The small ribosomal subunit protein bS20 poses a problem of mixed chemistry. Its helices are rich in lysine and arginine, with nonpolar side chains lying among them, so a binder must cover hydrocarbon surface while accommodating the charges next to it. The binder here was a nanobody of 118 residues.

Target sequence: MATHRSAEKRDRQNKKRRARNAAVKSQTKTEIKKVLAAVESKDGESSERALKAAVRVIKKAASKGVYHKNNASRKVSRLTRKVAALKKA

Starting nanobody: QVQLVESGGGLVQAGGSLRLSCAASGSVSSVLMYGWYRQAPGKERELVAAIDEEGTRTYYADSVKGRFTISRDNAKNTVYLQMNSLKPEDTAVYYCAAIDDDDLEYYWGQGTQVTVSS

A model of the two together, with the target as the first chain:
């Protein structure tokens, strides 16, 4: 097995990765909640603005490997549908 | 998937108070937000109040601000709606809802009737 120093370095790097991933997930959830709140308020302008921001953050999270690309695409599609349904009303 | 069971509805006089409970079970760890909705006869279902999974963000319809309070007990996986200063126009079936972070779909309870008499 690698030396104690190699194991400790790998452990520190894993902890940093988990912390970054948790922060990216938290930011993504925040942007999704903003879309949902705007749709519930039936505010079309705010919903479109929030959707654009959430899509950007979701796609960035996927590029960082925080979400699988299929999961990110599903989130984007479902949020887009919710905003589109508001505009039909 | 998440299952929701409401309780606490009933008949109350105007000016009175009620507290609704929503017990969540199943896939509760992936819930993004909880909400209370209501539907009066002949009307569309409307959002009354919502709270996120952390309890840091709350939302209220203008018609209930200052009178209703949404809260959570994380240990019991239960969401509450404290309804004060009730009015006859608050009469409706009240539904608990959750939106799941994984599929972004809404899950609903069976509803509990609230009737406010004048």
């Amino acid at each position: 097995m690698a030396t104690h120093r190699s194991a400790e370095k790998r452990d520190r790097q894993n902890k940093k990765r988990r912390a970054r991933n948790a922060a990216v997930k938290s930011q993504t959830k925040t942007e999704i909640k903003k879309v949902l709140a705007a749709v519930e308020s039936k505010d079309g302008e705010s919903s479109e603005r929030a959707l654009k921001a959430a899509v950007r953050v979701i796609k960035k999270a996927a590029s960082k490997g925080v979400y699988h690309k299929n999961n990110a695409s599903r989130k984007v599609s479902r949020l887009t549908r919710k905003v589109a349904a508001l505009k039909k009303a | 998937q998440v299952q929701l069971v409401e309780s606490g509805g009933g008949l109350v006089q105007a000016g009175g108070s009620l507290r609704l409970s929503c017990a969540a079970s199943g896939s509760v760890s992936s819930v993004l937000m909880y909400g209370w909705y209501r539907q009066a006869p002949g009307k569309e279902r409307e959002l009354v109040a919502a709270i996120d999974e952390e309890g840091t963000r709350t939302y209220y319809a203008d018609s209930v601000k200052g009178r209703f309070t949404i809260s959570r007990d994380n240990a019991k996986n239960t969401v509450y709606l404290q309804m004060n200063s009730l009015k006859p126009e608050d009469t409706a079936v009240y539904y608990c809802a959750a939106i799941d972070d994984d599929d972004l779909e809404y899950y609903w309870g069976q509803g509990t009737q609230v009737t406010v008499s004048s």

Residues are numbered sequentially along each chain, not by an antibody convention. All structures and binding outcomes were computational predictions, and none was measured in an experiment.

In the starting model, the nanobody's CDR1 and CDR2 lay against the target helix bearing K29, I32 and K33, while its framework met E40. CDR3 reached L36, E40 and a second helix carrying K75, R78, L79 and K82. Each variant was made from the best design so far and compared with it.

## Variant 1: L32Y and Y59F

With L32Y in CDR1 and Y59F in CDR2, the modelled interaction became much weaker. The binder's L32 had nestled against target K29, I32 and K33, whereas Y59 had no consistent partner. The variant could not be placed reliably on the target. A bulky ring may have fitted the leucine's space poorly, although the two mutations were not separated.

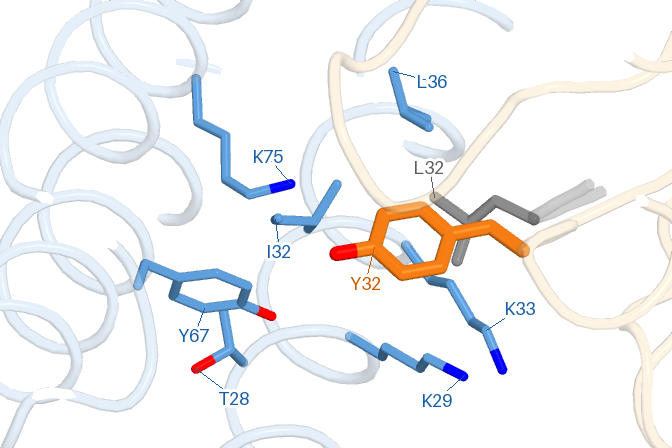
The L32Y mutation near target K29, I32 and K33, with the old side chain in gray, the new one in orange and target residues in blue. In every panel, a dashed line is a polar contact in that particular model; the discussion ignores those that don't recur across predictions.

## Variant 2: D102G and L104Q

The CDR3 pair D102G and L104Q underperformed badly in silico. Binder D102 had only grazed target N71 and R74, but L104 had rested on K75, R78 and L79, with a backbone hydrogen bond to K82. No dependable binding geometry emerged. Glutamine may have been too polar for that patch, and glycine may also have loosened the loop.

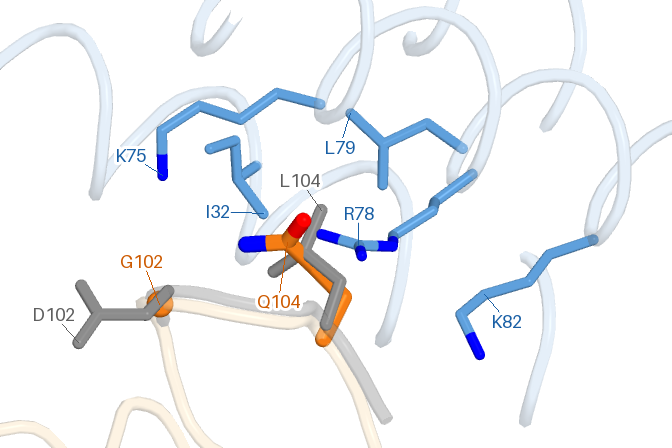
L104Q and D102G, shown with target K75, R78, L79 and K82.

## Variant 3: R57Q and L104K

Combining R57Q in CDR2 with L104K in CDR3 greatly weakened the modelled interaction. Binder R57 had merely brushed target T30 and K33. The arrangement of the new complex was uncertain, but a lysine at 104 would bring positive charge toward target K75, R78 and K82. Repulsion was therefore a plausible cause, though R57Q could have contributed.

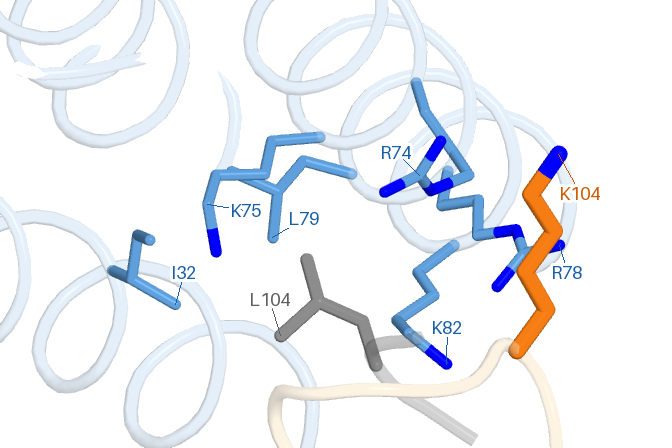
L104K laid onto the earlier design's pose, beside target K75, R78, L79 and K82.

## Variant 4: D101S

The single CDR3 mutation D101S underperformed in silico. The aspartate had held target K75 through both a salt bridge and a backbone hydrogen bond, and serine kept only the latter. The likely cost was giving up a charge pair for a side chain too small to offer anything in exchange.

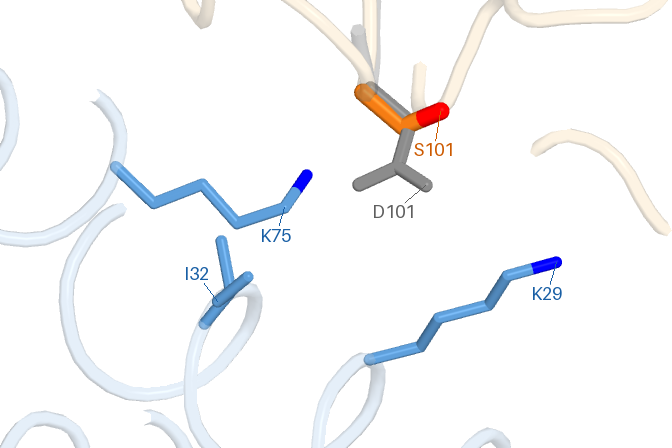
D101S with target K29, I32 and K75.

## Variant 5: E53W and D102W

Tryptophans were introduced by E53W in CDR2 and D102W in CDR3, and the modelled interaction weakened sharply. Binder E53 had formed a salt bridge with target K33, while D102 had been peripheral. The variant had no trustworthy pose. Losing two negative charges against a basic target, or adding two large rings, could each have been responsible.

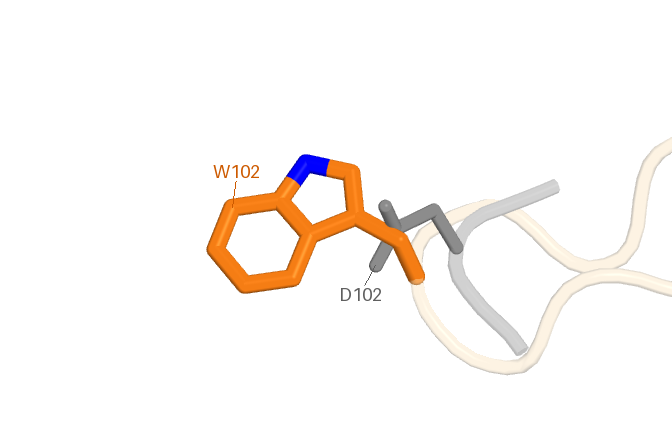
D102W, with no target residue close enough to be drawn.

## Variant 6: L32E

On its own, L32E in CDR1 underperformed by a wide margin in silico. The leucine's packing against target K29, I32 and K33 gave way to a complex that could not be modelled with confidence. Two neighbouring lysines might seem to invite a glutamate, but a lysine's stem is hydrocarbon. Together with the target's I32, those stems apparently formed a nonpolar seat unsuited to a carboxylate.

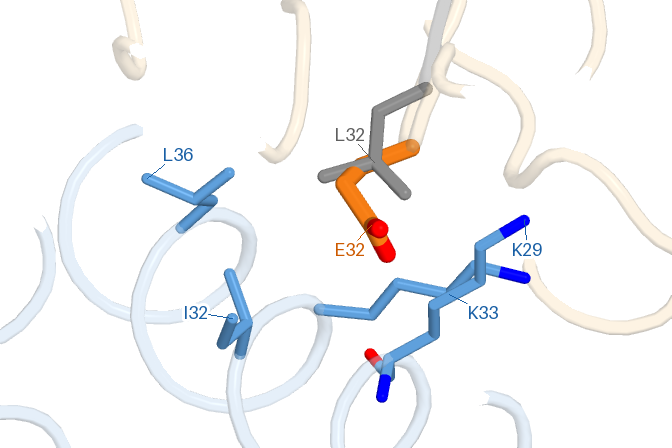
L32E among target K29, I32, K33 and L36.

## Variant 7: Y59I

The modelled interaction grew stronger with Y59I in CDR2. Tyrosine had made no lasting contact, whereas isoleucine packed against target A37. Alanine presents only a methyl group, and a compact, branched side chain may have settled against it more readily than a ring. This variant became the best design so far.

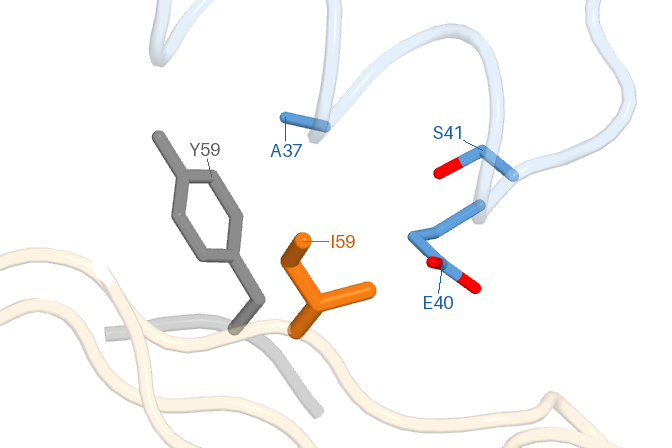
Y59I facing target A37, E40 and S41.

## Variant 8: I59W

At the same position, I59W underperformed in silico. Tryptophan kept the contact with target A37 and extended to K33, so touching more of the target did not mean a better prediction. The contacts alone did not explain the loss, although both this result and the last were consistent with a preference for a smaller aliphatic residue. Isoleucine was retained.

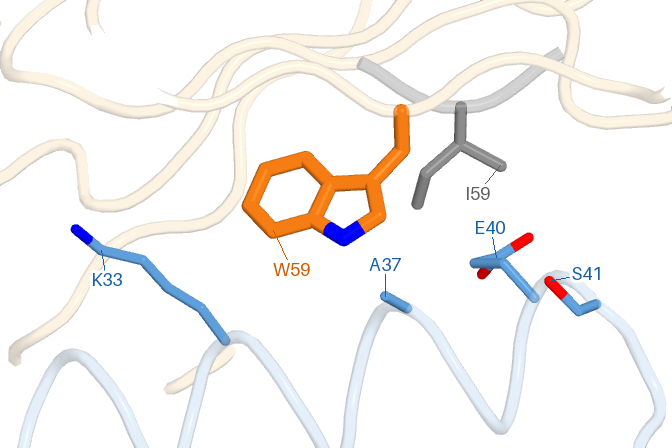
I59W with target K33, A37, E40 and S41.

## Variant 9: D102S

D102S in CDR3 left the modelled interaction essentially unchanged. In the best design so far, binder D102 made a backbone hydrogen bond to target R74; serine only skimmed N71 and R74. Neither that bond nor the negative charge seemed to matter much. The mutation was not carried forward.

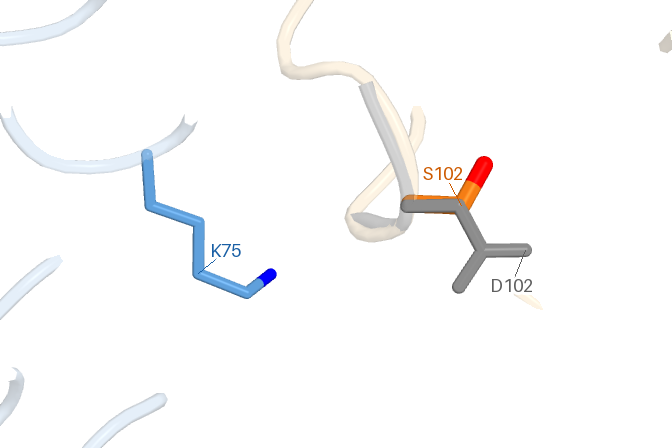
D102S near target K75.

## Variant 10: M33R and D101F

A variant carrying M33R in CDR1 and D101F in CDR3 outperformed the best design so far in silico. Binder M33 had lain against target K33 and L36. Arginine instead ran along L36, A37 and E40, forming a salt bridge with the glutamate. Phenylalanine at 101 gave up the salt bridge to target K75 but kept the backbone hydrogen bond, and its ring packed among T28, K29, I32, Y67 and K75. Unlike serine, it supplied nonpolar surface in exchange for the charge.

Elsewhere, binder Y37 and Y106 lost their hydrogen bonds to target E40, and D52 lost its salt bridge to target K33, against which E53 now packed. The gain could not be assigned to either mutation alone, and both were kept.

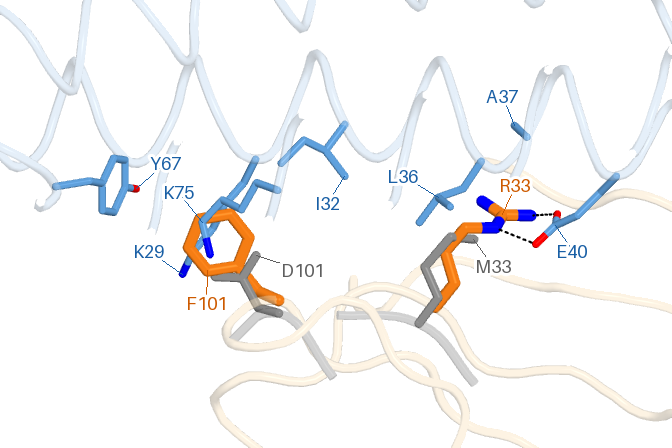
D101F and M33R with target K29, I32, L36, A37, E40, Y67 and K75.

## Variant 11: T56S and D100L

Together, T56S in CDR2 and D100L in CDR3 strengthened the modelled interaction. Neither position held a steady contact with the target before or after, although binder L32 now also reached target L36. An indirect effect on loop shape was possible, but the contacts left the improvement largely unexplained. Both mutations entered the best design so far.

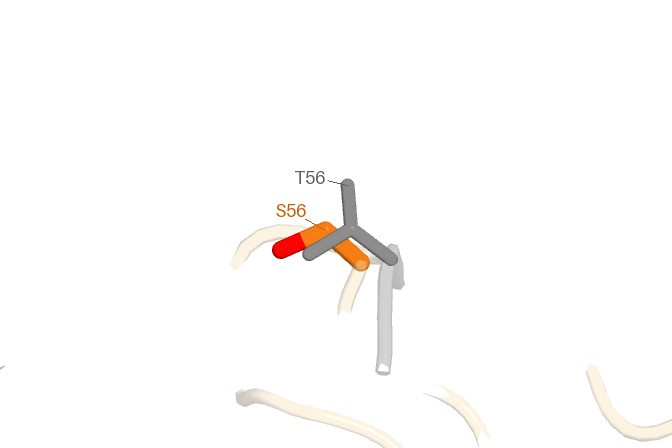
T56S, with no target residue near enough to appear.

## Variant 12: R33E and D52E

After R33E in CDR1 and D52E in CDR2, the modelled interaction was far weaker. Glutamate at binder position 33 lost the arginine's hold on target L36, A37 and E40, and may have been repelled by E40. Binder L32 also slipped off target I32. E52 gained a salt bridge to target K33, and CDR3 added packing on T28, I32 and R78, but these did not compensate. The charge reversal was the likelier cause, though it was not tested alone.

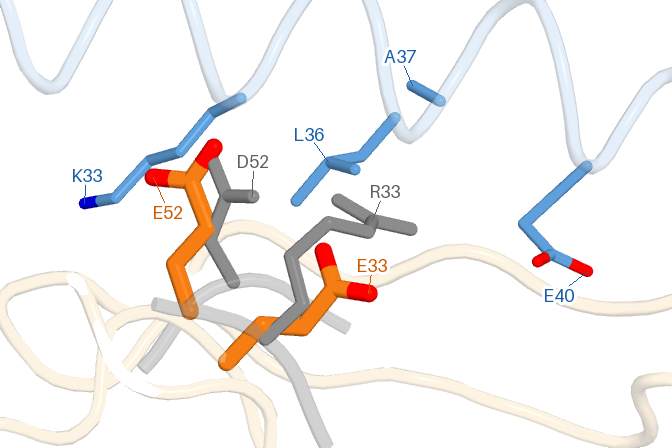
R33E and D52E with target K33, L36, A37 and E40.

## Variant 13: R33K

The CDR1 mutation R33K underperformed heavily in silico. Lysine preserved the positive charge, yet it made only glancing contact with target L36, A37 and E40, and the salt bridge disappeared. Binder L32 lost its packing on target I32 and L36. Binder D52 traded packing for a salt bridge with target K33, and Y106 regained its hydrogen bond to E40, without repairing the loss. Charge alone was evidently insufficient; arginine's longer reach and flat guanidinium group probably let it pack and pair with E40 at once.

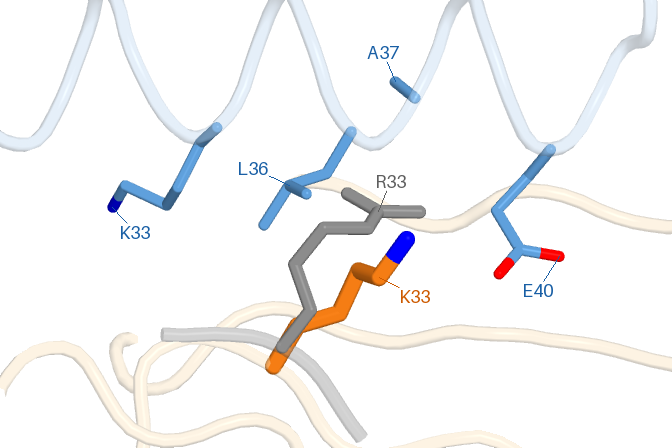
The binder's R33K mutation beside target K33, L36, A37 and E40.

## Variant 14: I99Y

I99Y in CDR3 made the modelled interaction weaker. Tyrosine still packed on target L36, as isoleucine had, and also reached K82. Binder F101 and L104 gained contact with target T28 and I32, respectively, but L32 lost L36 and L104 lost its backbone hydrogen bond to K82. The larger ring seemed to have displaced its neighbours, so isoleucine stayed.

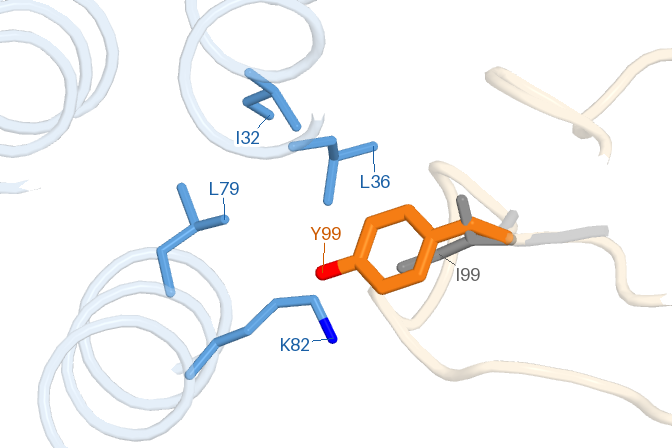
I99Y with target I32, L36, L79 and K82.

## Variant 15: R57D and F101Y

The pairing of R57D in CDR2 with F101Y in CDR3 underperformed in silico. Binder R57 had by now come to pack on target A37, which the shorter aspartate scarcely reached. Tyrosine at 101 preserved the phenylalanine's contacts and added a hydrogen bond to target Y67. Around target K33, binder D52 exchanged packing for a salt bridge while E54 lost its own. The disturbance of CDR2 may have outweighed the new hydrogen bond, or the hydroxyl may itself have been costly to bury.

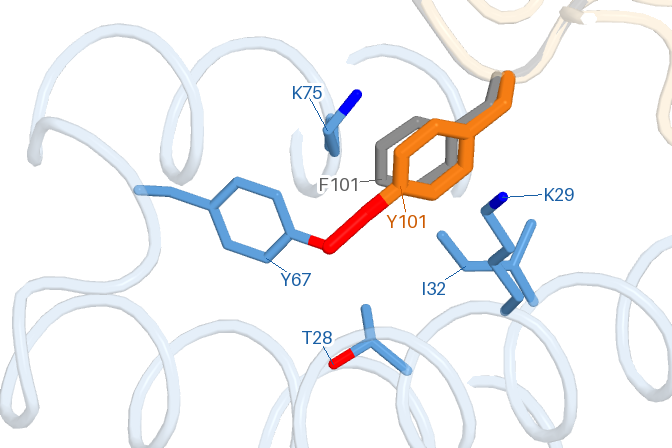
F101Y with target T28, K29, I32, Y67 and K75.

## Variant 16: L104H and E105W

With L104H and E105W in CDR3, the modelled interaction became markedly weaker. These mutations removed the leucine lying on target K75, R78 and L79, along with the glutamate's salt bridge to R78. No convincing pose was found, and either loss could have been to blame.

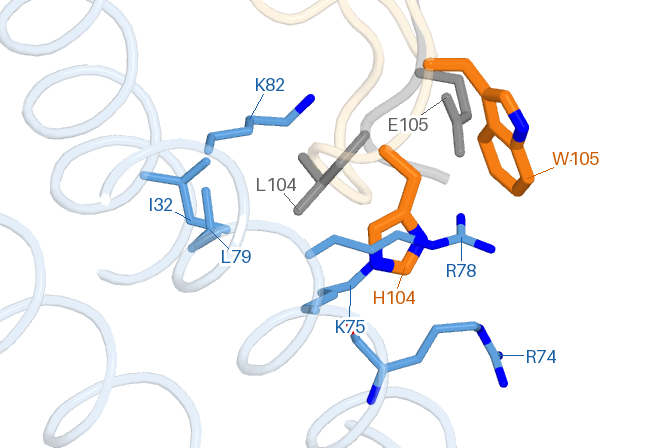
L104H and E105W laid onto the earlier design's pose, near target K75, R78, L79 and K82.

## The resulting design

The best design overall was variant 11, which carried M33R, T56S, Y59I, D100L and D101F. It far outperformed the starting nanobody in silico, and its interface was predicted with confidence.

Final nanobody: QVQLVESGGGLVQAGGSLRLSCAASGSVSSVLRYGWYRQAPGKERELVAAIDEEGSRTIYADSVKGRFTISRDNAKNTVYLQMNSLKPEDTAVYYCAAILFDDLEYYWGQGTQVTVSS

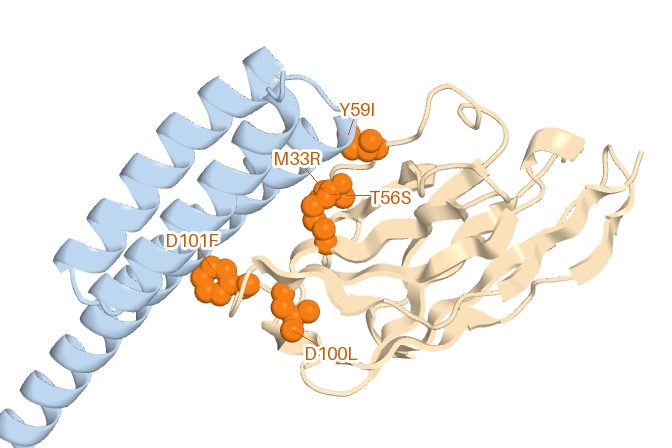
The whole final complex, with the target in pale blue, the binder in pale orange and side chains that differ from the start as orange spheres.

The predictions favored a nonpolar core edged by charge pairs. Binder L32 covered target K29, I32, K33 and L36, with I99 also on L36. F101 packed among target K29, I32, Y67 and K75, and L104 lay on K75, R78 and L79. Arginine at binder position 33 paired with target E40, while the acidic E53 and E54 engaged target K33 and E105 engaged R78. The CDR3 backbone added hydrogen bonds to K75, R78 and K82. Isoleucine was preferred at 59, although its contact with target A37 did not persist in the final model, and position 102 tolerated serine.

The predictions disfavored an acid at binder position 32, lysine in place of arginine at 33, serine at 101, and large aromatic rings at 59 or 99. Every polar replacement of L104 also fared very poorly, though always alongside another mutation. On this basic target, the models favored charged side chains that could reach a specific partner, and closely fitting hydrophobic ones across the nonpolar residues and lysine stems between them.